Student: The target is the molybdopterin converting factor small subunit from Nocardia: MTVRFVLPPSWPTLVGADLSELSTQATTIGQALTWLVDQHPIFGERIFDGERLAPWTIVCLNNTHILDLDTPIPAGDHELQIIPALVGG

The starting design is a 66-residue minibinder: SRKYREAYEKMKKNFEELLKEKGLSPKQEELFRSLIFAFGFALEEGNERSMELVRKIFIEHSKKLQ

The predicted pose of the binder on its target:
Amino acid sequence: MTVRFVLPPSWPTLVGADLSELSTQATTIGQALTWLVDQHPIFGERIFDGERLAPWTIVCLNNTHILDLDTPIPAGDHELQIIPALVGG
Amino acid sequence: SRKYREAYEKMKKNFEELLKEKGLSPKQEELFRSLIFAFGFALEEGNERSMELVRKIFIEHSKKLQ
């Protein structure tokens, strides 16, 4: 299960890097997001609120809104989009 | 564009109506507020992709309350 990340446009500026081709292998949404935060720890508090998805961030697997980190990722290639939901993004 | 500004205002109005008619739970209220904030951010950035996705999600969740 390959997941390609679509990140908020301001996030590459935060780390001073090109994040346009970022992808990973994952079996759950939580695994994919944990991998992303391991690569770029500054995103951790934007994505997670303790052990759950932060309410100030919208996460979509393809076009489906994800509310639960244990949501399984089906076979194939997927897009995981992160959309900020708080002032300052 | 103006069409996305109008959609934003409509989403806010629909949320206000949901609050009055349905008595949303704290989690439901947080969800709709987050979606409205996300749309507003996407609008300020001119991010049409995010705006369309958030709008679709808002509609889907609001239909589940019917």
């Amino acid at each position: 299960m390959t997941v390609r990340f679509v990140l908020p446009p301001s996030w590459p500026t935060l780390v001073g890097a090109d994040l346009s081709e970022l992808s990973t292998q994952a079996t759950t949404i939580g695994q994919a997001l944990t991998w992303l935060v391991d690569q770029h720890p500054i995103f951790g508090e934007r994505i997670f609120d303790g052990e759950r998805l932060a309410p100030w961030t919208i996460v979509c697997l393809n076009n489906t809104h994800i509310l639960d980190l244990d949501t399984p990722i089906p076979a194939g290639d997927h897009e995981l989009q992160i959309i900020p939901a708080l002032v300052g993004g | 564009s103006r069409k996305y500004r109008e959609a934003y205002e409509k989403m806010k109005k629909n949320f206000e109506e949901l609050l009055k008619e349905k008595g949303l739970s704290p989690k439901q209220e947080e969800l709709f507020r987050s979606l409205i904030f996300a749309f507003g951010f996407a609008l300020e950035e001119g991010n049409e992709r995010s705006m369309e996705l958030v709008r679709k999600i808002f509609i889907e969740h609001s239909k589940k309350l019917q």

Where do they meet?

Tutor: The binder's second and third helices face target strand residues such as Cys60, Glu79, Gln81 and Ile83, and loop residues such as Pro9, Pro55, Asn63, His65, Ala85 and Leu86. Every structure and binding verdict here comes from computation, not experiment. Each candidate mutates the incumbent, the best binder so far, and is compared with it.

Student: What happens on changing isoleucine 57 to lysine? That third-helix residue rests against target His65.

Tutor: Computed binding goes down sharply, and the complex has no reliable structure. A charged side chain probably suits this spot poorly.

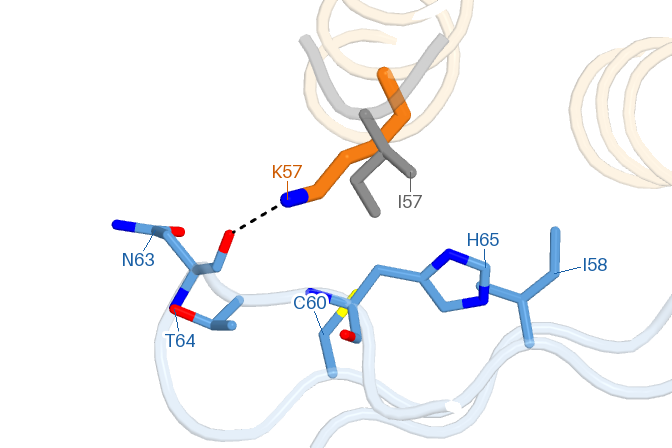
Isoleucine 57 to lysine near target Cys60 and His65, with the old side chain gray, the new one orange and target residues blue. Throughout, dashed lines are the polar contacts of just the one model drawn; the description keeps to bonds found in a majority of the models.

Student: What about glutamate 30 to lysine, serine 34 to aspartate and glutamate 45 to aspartate? In the second helix, Glu30 touches target Pro55, Ser34 hydrogen-bonds to that proline's backbone, and Glu45 meets target Pro9.

Tutor: This is expected to reduce affinity greatly, and the placement becomes uncertain. Aspartate may clash electrostatically with the proline's carbonyl, but no mutation is isolated.

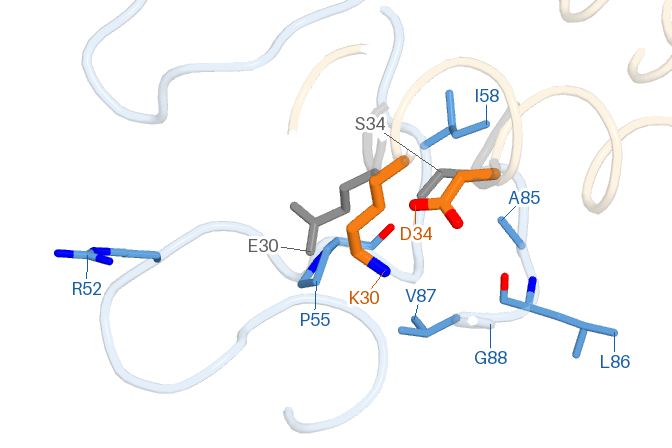
Serine 34 to aspartate and glutamate 30 to lysine, near target Arg52, Pro55 and Ile58.

Student: Suppose glutamate 45 to aspartate comes with valine 54 to arginine and isoleucine 57 to methionine. The old residues touch target Pro9, Ile83 and His65, respectively.

Tutor: The candidate comes out far behind in the prediction, without a dependable binding mode. A long, charged arginine against nonpolar Ile83 is one suspect.

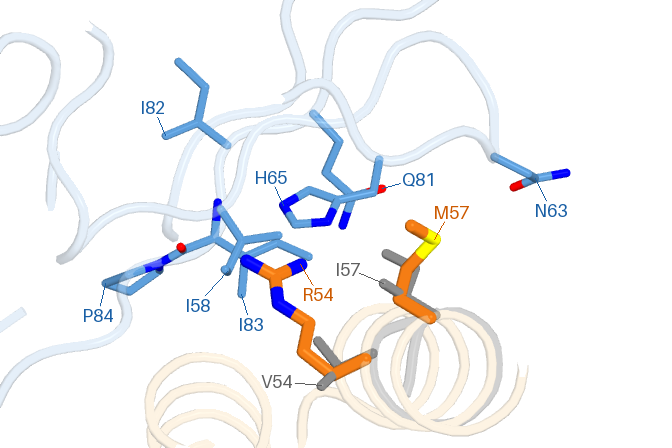
Valine 54 to arginine and isoleucine 57 to methionine, laid onto the earlier pose near target His65 and Ile83.

Student: And phenylalanine 41 to glutamate, arginine 49 to glutamine and serine 50 to valine? Phe41 lies against target Ala85, Leu86 and Gly89. Arg49 salt-bridges to target Glu79, touches Val6 and sits near the like-charged Arg4, while Ser50 hydrogen-bonds to target Gln81 and touches Ile83.

Tutor: These are predicted to weaken binding. Gln49 hydrogen-bonds to Gln81 and Val50 keeps Ile83, but Glu41 holds no steady contact. Binder Phe37 gains Leu86, while binder Ala38 and Glu45 lose Ala85 and Pro9. Removing hydrophobic cover from the target loop plausibly contributes.

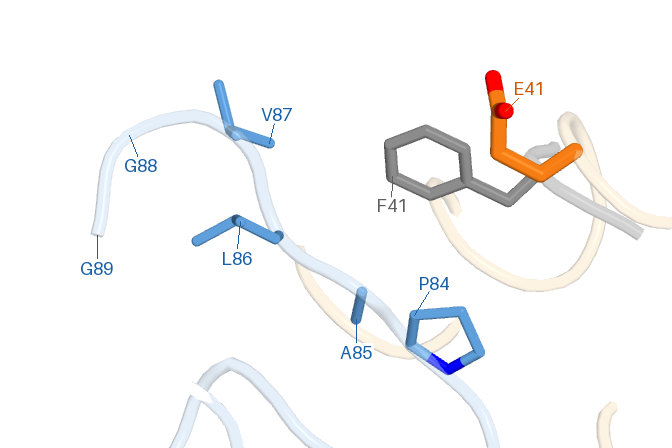
Phenylalanine 41 to glutamate, beside target Ala85, Leu86 and Gly89.

Student: How does isoleucine 57 to leucine fare, at the contact with target His65?

Tutor: It is expected to enhance affinity, and becomes the incumbent. Leucine touches the same histidine, so the contacts don't explain the gain. Its different branching may fit better, and it generally favors helices more than isoleucine does.

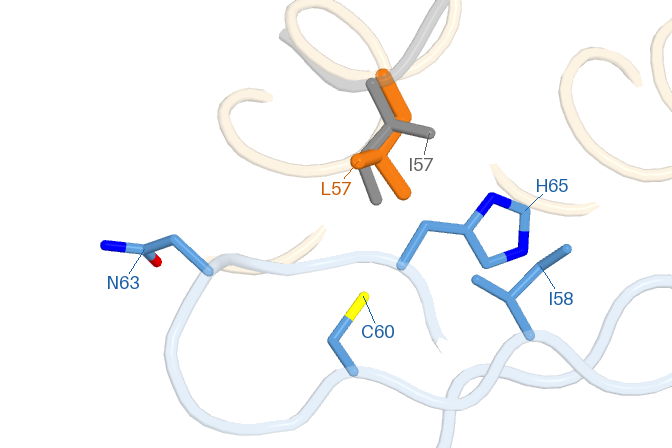
Isoleucine 57 to leucine, near target Cys60, Asn63 and His65.

Student: Next, phenylalanine 37 to methionine and leucine 57 to glutamine? Phe37, in the second helix, touches target Ala85, and Leu57 touches His65.

Tutor: Computed binding goes down. Yet Met37 adds target Val87, and Gln57 touches target Thr64 and His65 while hydrogen-bonding to the backbone of Asn63 and His65. Those bonds may not repay the cost of taking an amide out of water, though methionine could share the blame.

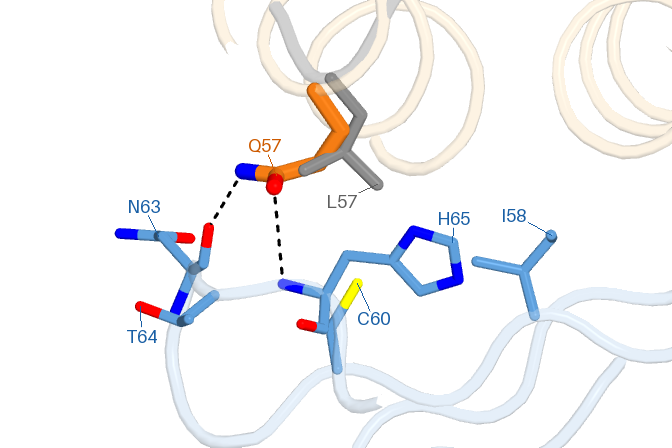
Leucine 57 to glutamine, near target Asn63, Thr64 and His65.

Student: Binder Ala38 also sits against target Ala85. What does alanine 38 to glutamate do?

Tutor: It is predicted to weaken binding severely, leaving no trustworthy arrangement. A methyl group probably fits where a larger, charged side chain cannot.

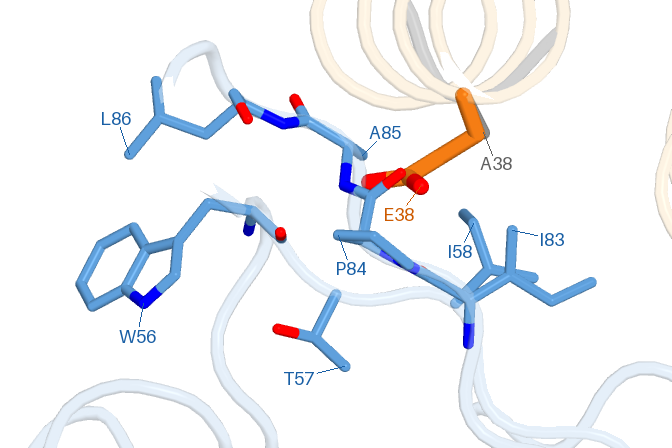
Alanine 38 to glutamate, laid onto the earlier pose near target Ile58, Ile83 and Ala85.

Student: Consider phenylalanine 37 to leucine with asparagine 47 to glutamine. Phe37 touches target Ala85, and Asn47, in a binder loop, only grazes target Pro9.

Tutor: The pair comes out ahead in the prediction, and both carry forward. Leu37 reaches Val87 as well as Ala85, and Gln47 settles against Pro9. Glutamine's extra methylene may supply the reach, but either mutation could be responsible.

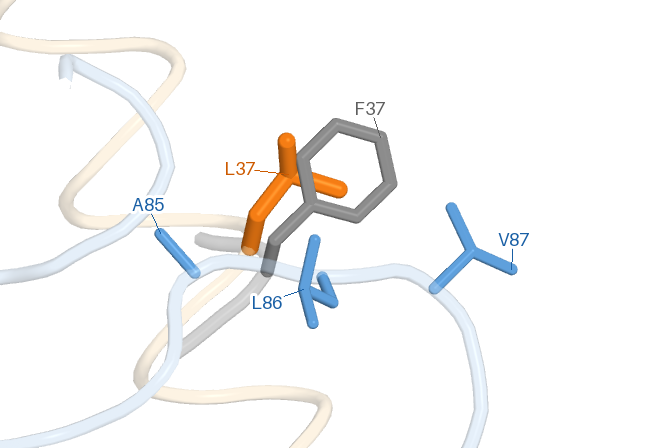
Phenylalanine 37 to leucine, beside target Ala85, Leu86 and Val87.

Student: What of serine 34 to alanine, phenylalanine 41 to isoleucine and lysine 63 to arginine? Ser34 hydrogen-bonds to target Pro55's backbone, Phe41 now touches target Pro84 and Leu86, and Lys63, in the third helix, has no steady partner.

Tutor: Computed binding goes up, and all three join the incumbent. Ile41 contacts Pro84, Ala85 and Leu86. Ala34 gives up the hydrogen bond and just brushes target Pro55, Ile58 and Ala85, while Arg63 stays unengaged. Isoleucine may suit the nonpolar loop better, though the credit cannot be divided.

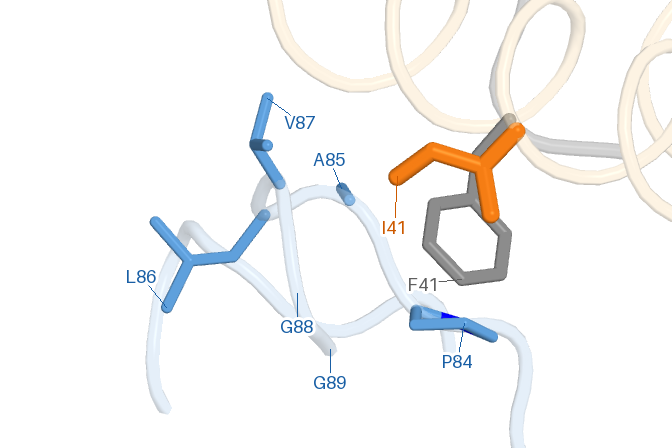
Phenylalanine 41 to isoleucine, beside target Pro84, Ala85 and Leu86.

Student: And glutamate 30 to glutamine, where the binder meets target Pro55?

Tutor: Predicted binding is essentially unchanged, so the incumbent stays. Gln30 keeps the contact, which apparently needs no negative charge.

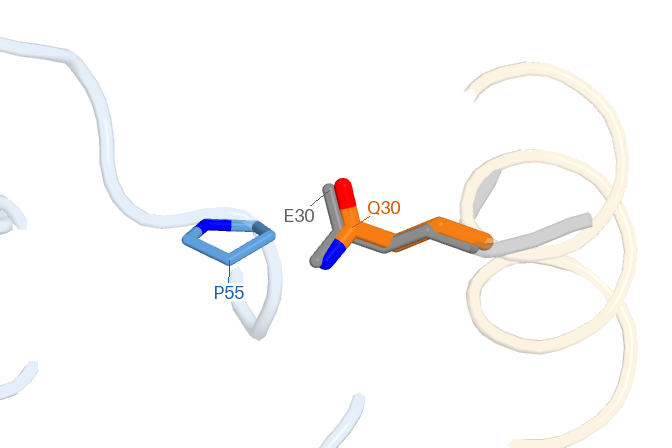
Glutamate 30 to glutamine, beside target Pro55.

Student: Binder Glu17, in the first helix, has no steady target contact. What about glutamate 17 to arginine?

Tutor: The prediction puts it about level with the incumbent. Arg17 finds no partner either, so the charge reversal is probably too remote to matter.

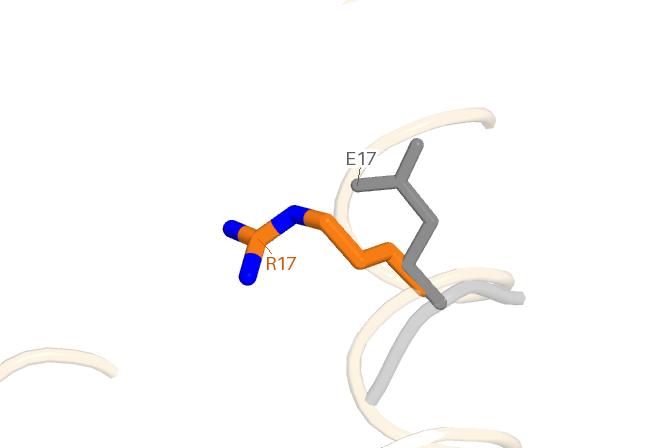
Glutamate 17 to arginine, with no target residue close enough to draw.

Student: And lysine 10 to glycine, in the same helix and also without a target partner?

Tutor: Expected affinity holds about steady, and Lys10 stays. Glycine makes no contact either. It tends to destabilize helices, but no such cost is evident here.

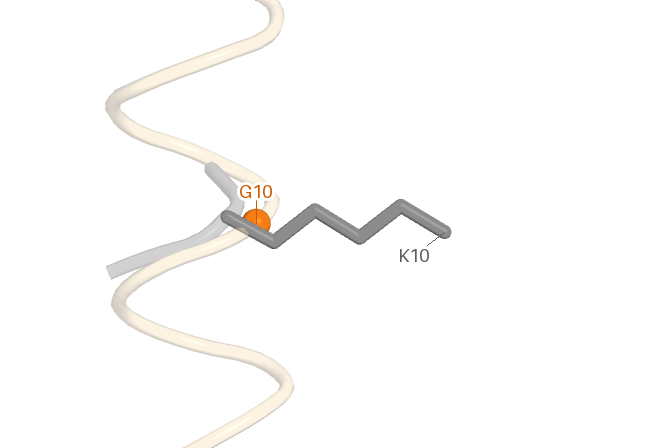
Lysine 10 to glycine, with no target residue near enough to show.

Student: Take leucine 35 to tyrosine, leucine 37 to methionine and alanine 38 to valine. Leu35 skims target Ile58 and His65, and the other two touch Ala85.

Tutor: Computed binding goes down steeply, with no convincing placement. Crowding at binder position 38 would agree with the glutamate result, but the bulky tyrosine could also interfere.

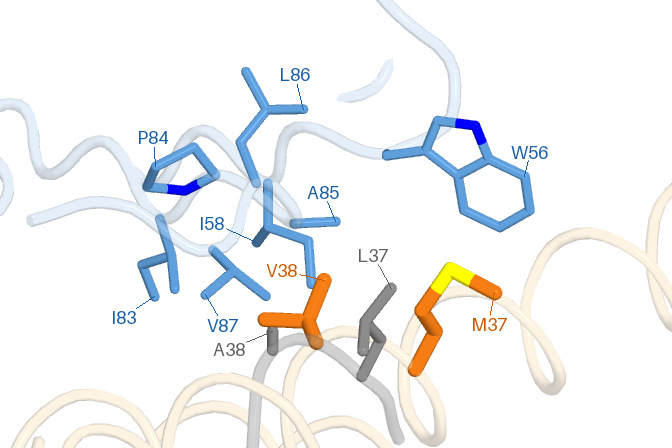
Alanine 38 to valine and leucine 37 to methionine, near target Ile83, Ala85 and Val87.

Student: How about leucine 31 to glutamine, glutamate 45 to glutamine and arginine 49 to lysine? Leu31 lightly touches target His65 and Leu67, Glu45 now only grazes Pro9, and Arg49 salt-bridges to Glu79.

Tutor: Together they are expected to reduce affinity. Gln31 rests on His65 and Gln45 on Pro9, while Lys49 has no steady partner. Losing either the salt bridge or a hydrophobic leucine might explain it.

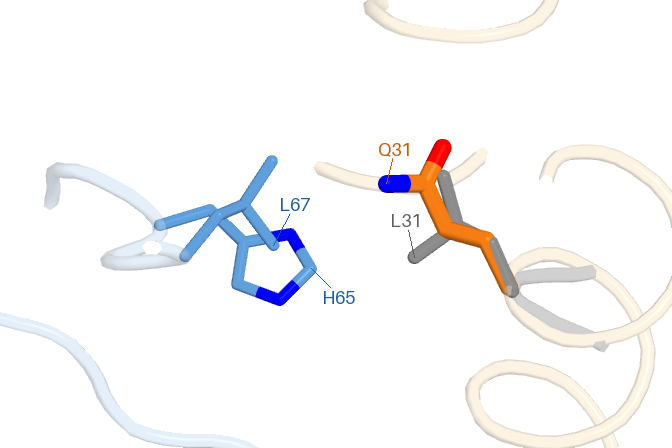
Leucine 31 to glutamine, near target His65 and Leu67.

Student: Then arginine 49 to asparagine and serine 50 to asparagine? These start the third helix, bridging to target Glu79 and touching Ile83, respectively.

Tutor: Computed binding hardly moves, and neither is kept. Asn50 still touches Ile83, but Asn49 makes no lasting contact. The salt bridge thus looks dispensable, making it a weaker explanation for the previous candidate's loss.

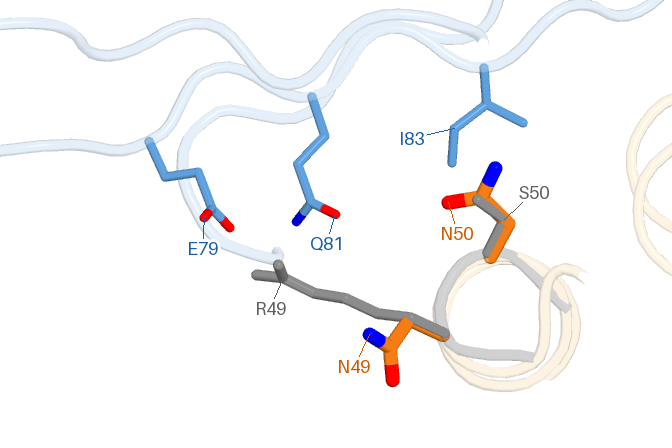
Serine 50 to asparagine and arginine 49 to asparagine, near target Glu79, Gln81 and Ile83.

Student: What does leucine 37 to asparagine do to the contact with target Ala85?

Tutor: The prediction is roughly a tie, so leucine stays. Asn37 touches Ala85 and Val87 and hydrogen-bonds to Ala85's backbone, perhaps offsetting its smaller nonpolar surface.

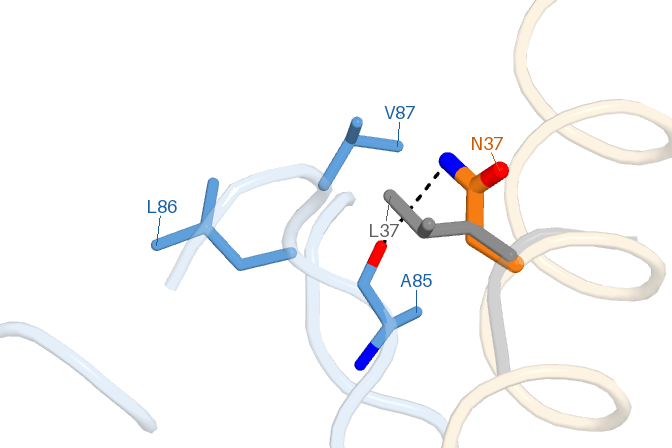
Leucine 37 to asparagine, beside target Ala85 and Val87.

Student: And leucine 37 to phenylalanine, restoring the original residue against target Ala85?

Tutor: Again expected affinity is about the same, and the incumbent stands. Phe37 keeps that contact. The position seems permissive, which hints that Gln47 drove the earlier paired gain, although the binder has changed since.

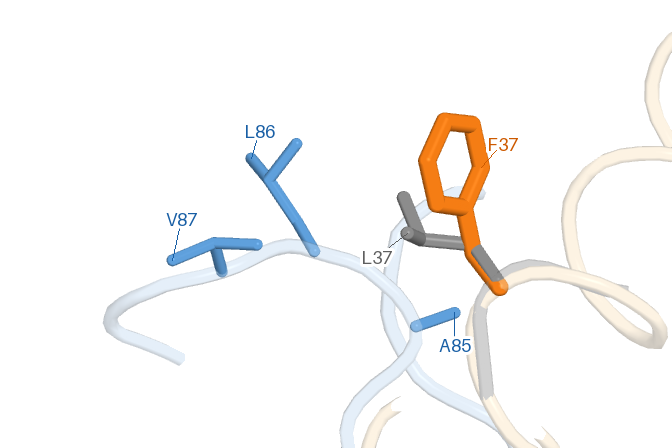
Leucine 37 to phenylalanine, beside target Ala85, Leu86 and Val87.

Student: What about glutamate 45 to lysine, leucine 53 to lysine and histidine 61 to tryptophan? Glu45 grazes target Pro9. In the third helix, Leu53 lies against target Cys60 and Asn63, and His61 hydrogen-bonds to target His65.

Tutor: This candidate comes out far behind in the prediction, with its position unresolved. Burying lysine near Cys60 could be costly, as could replacing a hydrogen-bonding histidine with a larger ring.

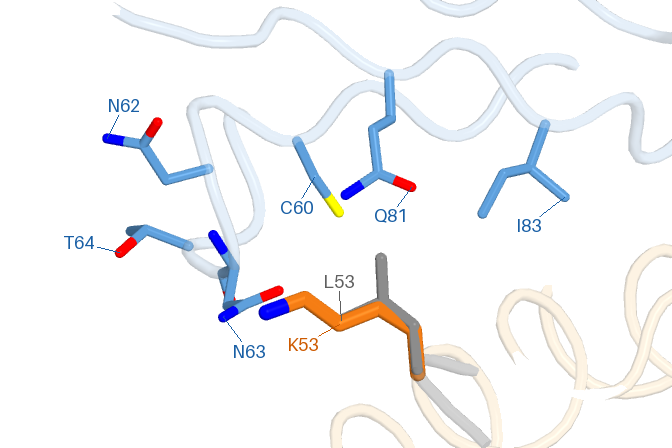
Leucine 53 to lysine, laid onto the earlier pose near target Cys60, Asn63 and Ile83.

Student: Which design is best overall?

Tutor: The one carrying Ala34, Leu37, Ile41, Gln47, Leu57 and Arg63: SRKYREAYEKMKKNFEELLKEKGLSPKQEELFRALILAFGIALEEGQERSMELVRKLFIEHSRKLQ

It comes out far ahead of the starting design in the prediction, with a confidently modelled interface.

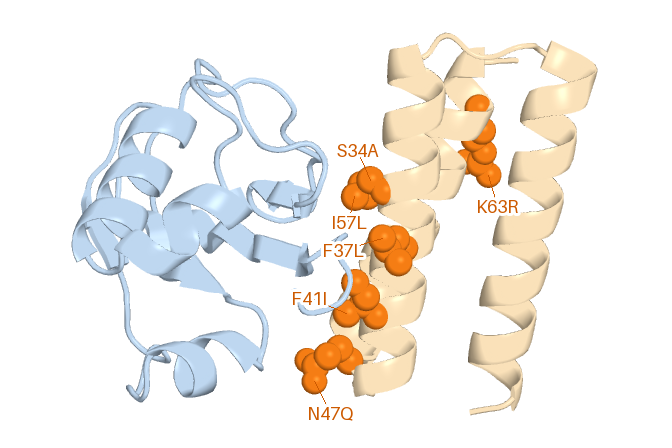
The whole final complex, with the target pale blue, the binder pale orange and side chains that differ from the start as orange spheres.

Student: So what does this target want from a binder?

Tutor: The predictions favor a largely nonpolar face. Binder Leu57 against target His65 and a small Ala38 against target Ala85 have the clearest support, from single mutations. Evidence from combinations favors hydrophobic Ile41 along target Pro84 to Leu86, Leu53 against Cys60 and Asn63, Val54 against Ile83, Gln47 at Pro9, and His61 hydrogen-bonding to His65.

Binder position 37 accepts leucine, asparagine or phenylalanine, position 30 needs no charge, and the salt bridge to target Glu79 appears optional. The predictions argue against lysine at binder position 57 and glutamate at 38 and, less directly, against charges at 41, 53 and 54. New hydrogen bonds alone are no guarantee of stronger predicted binding.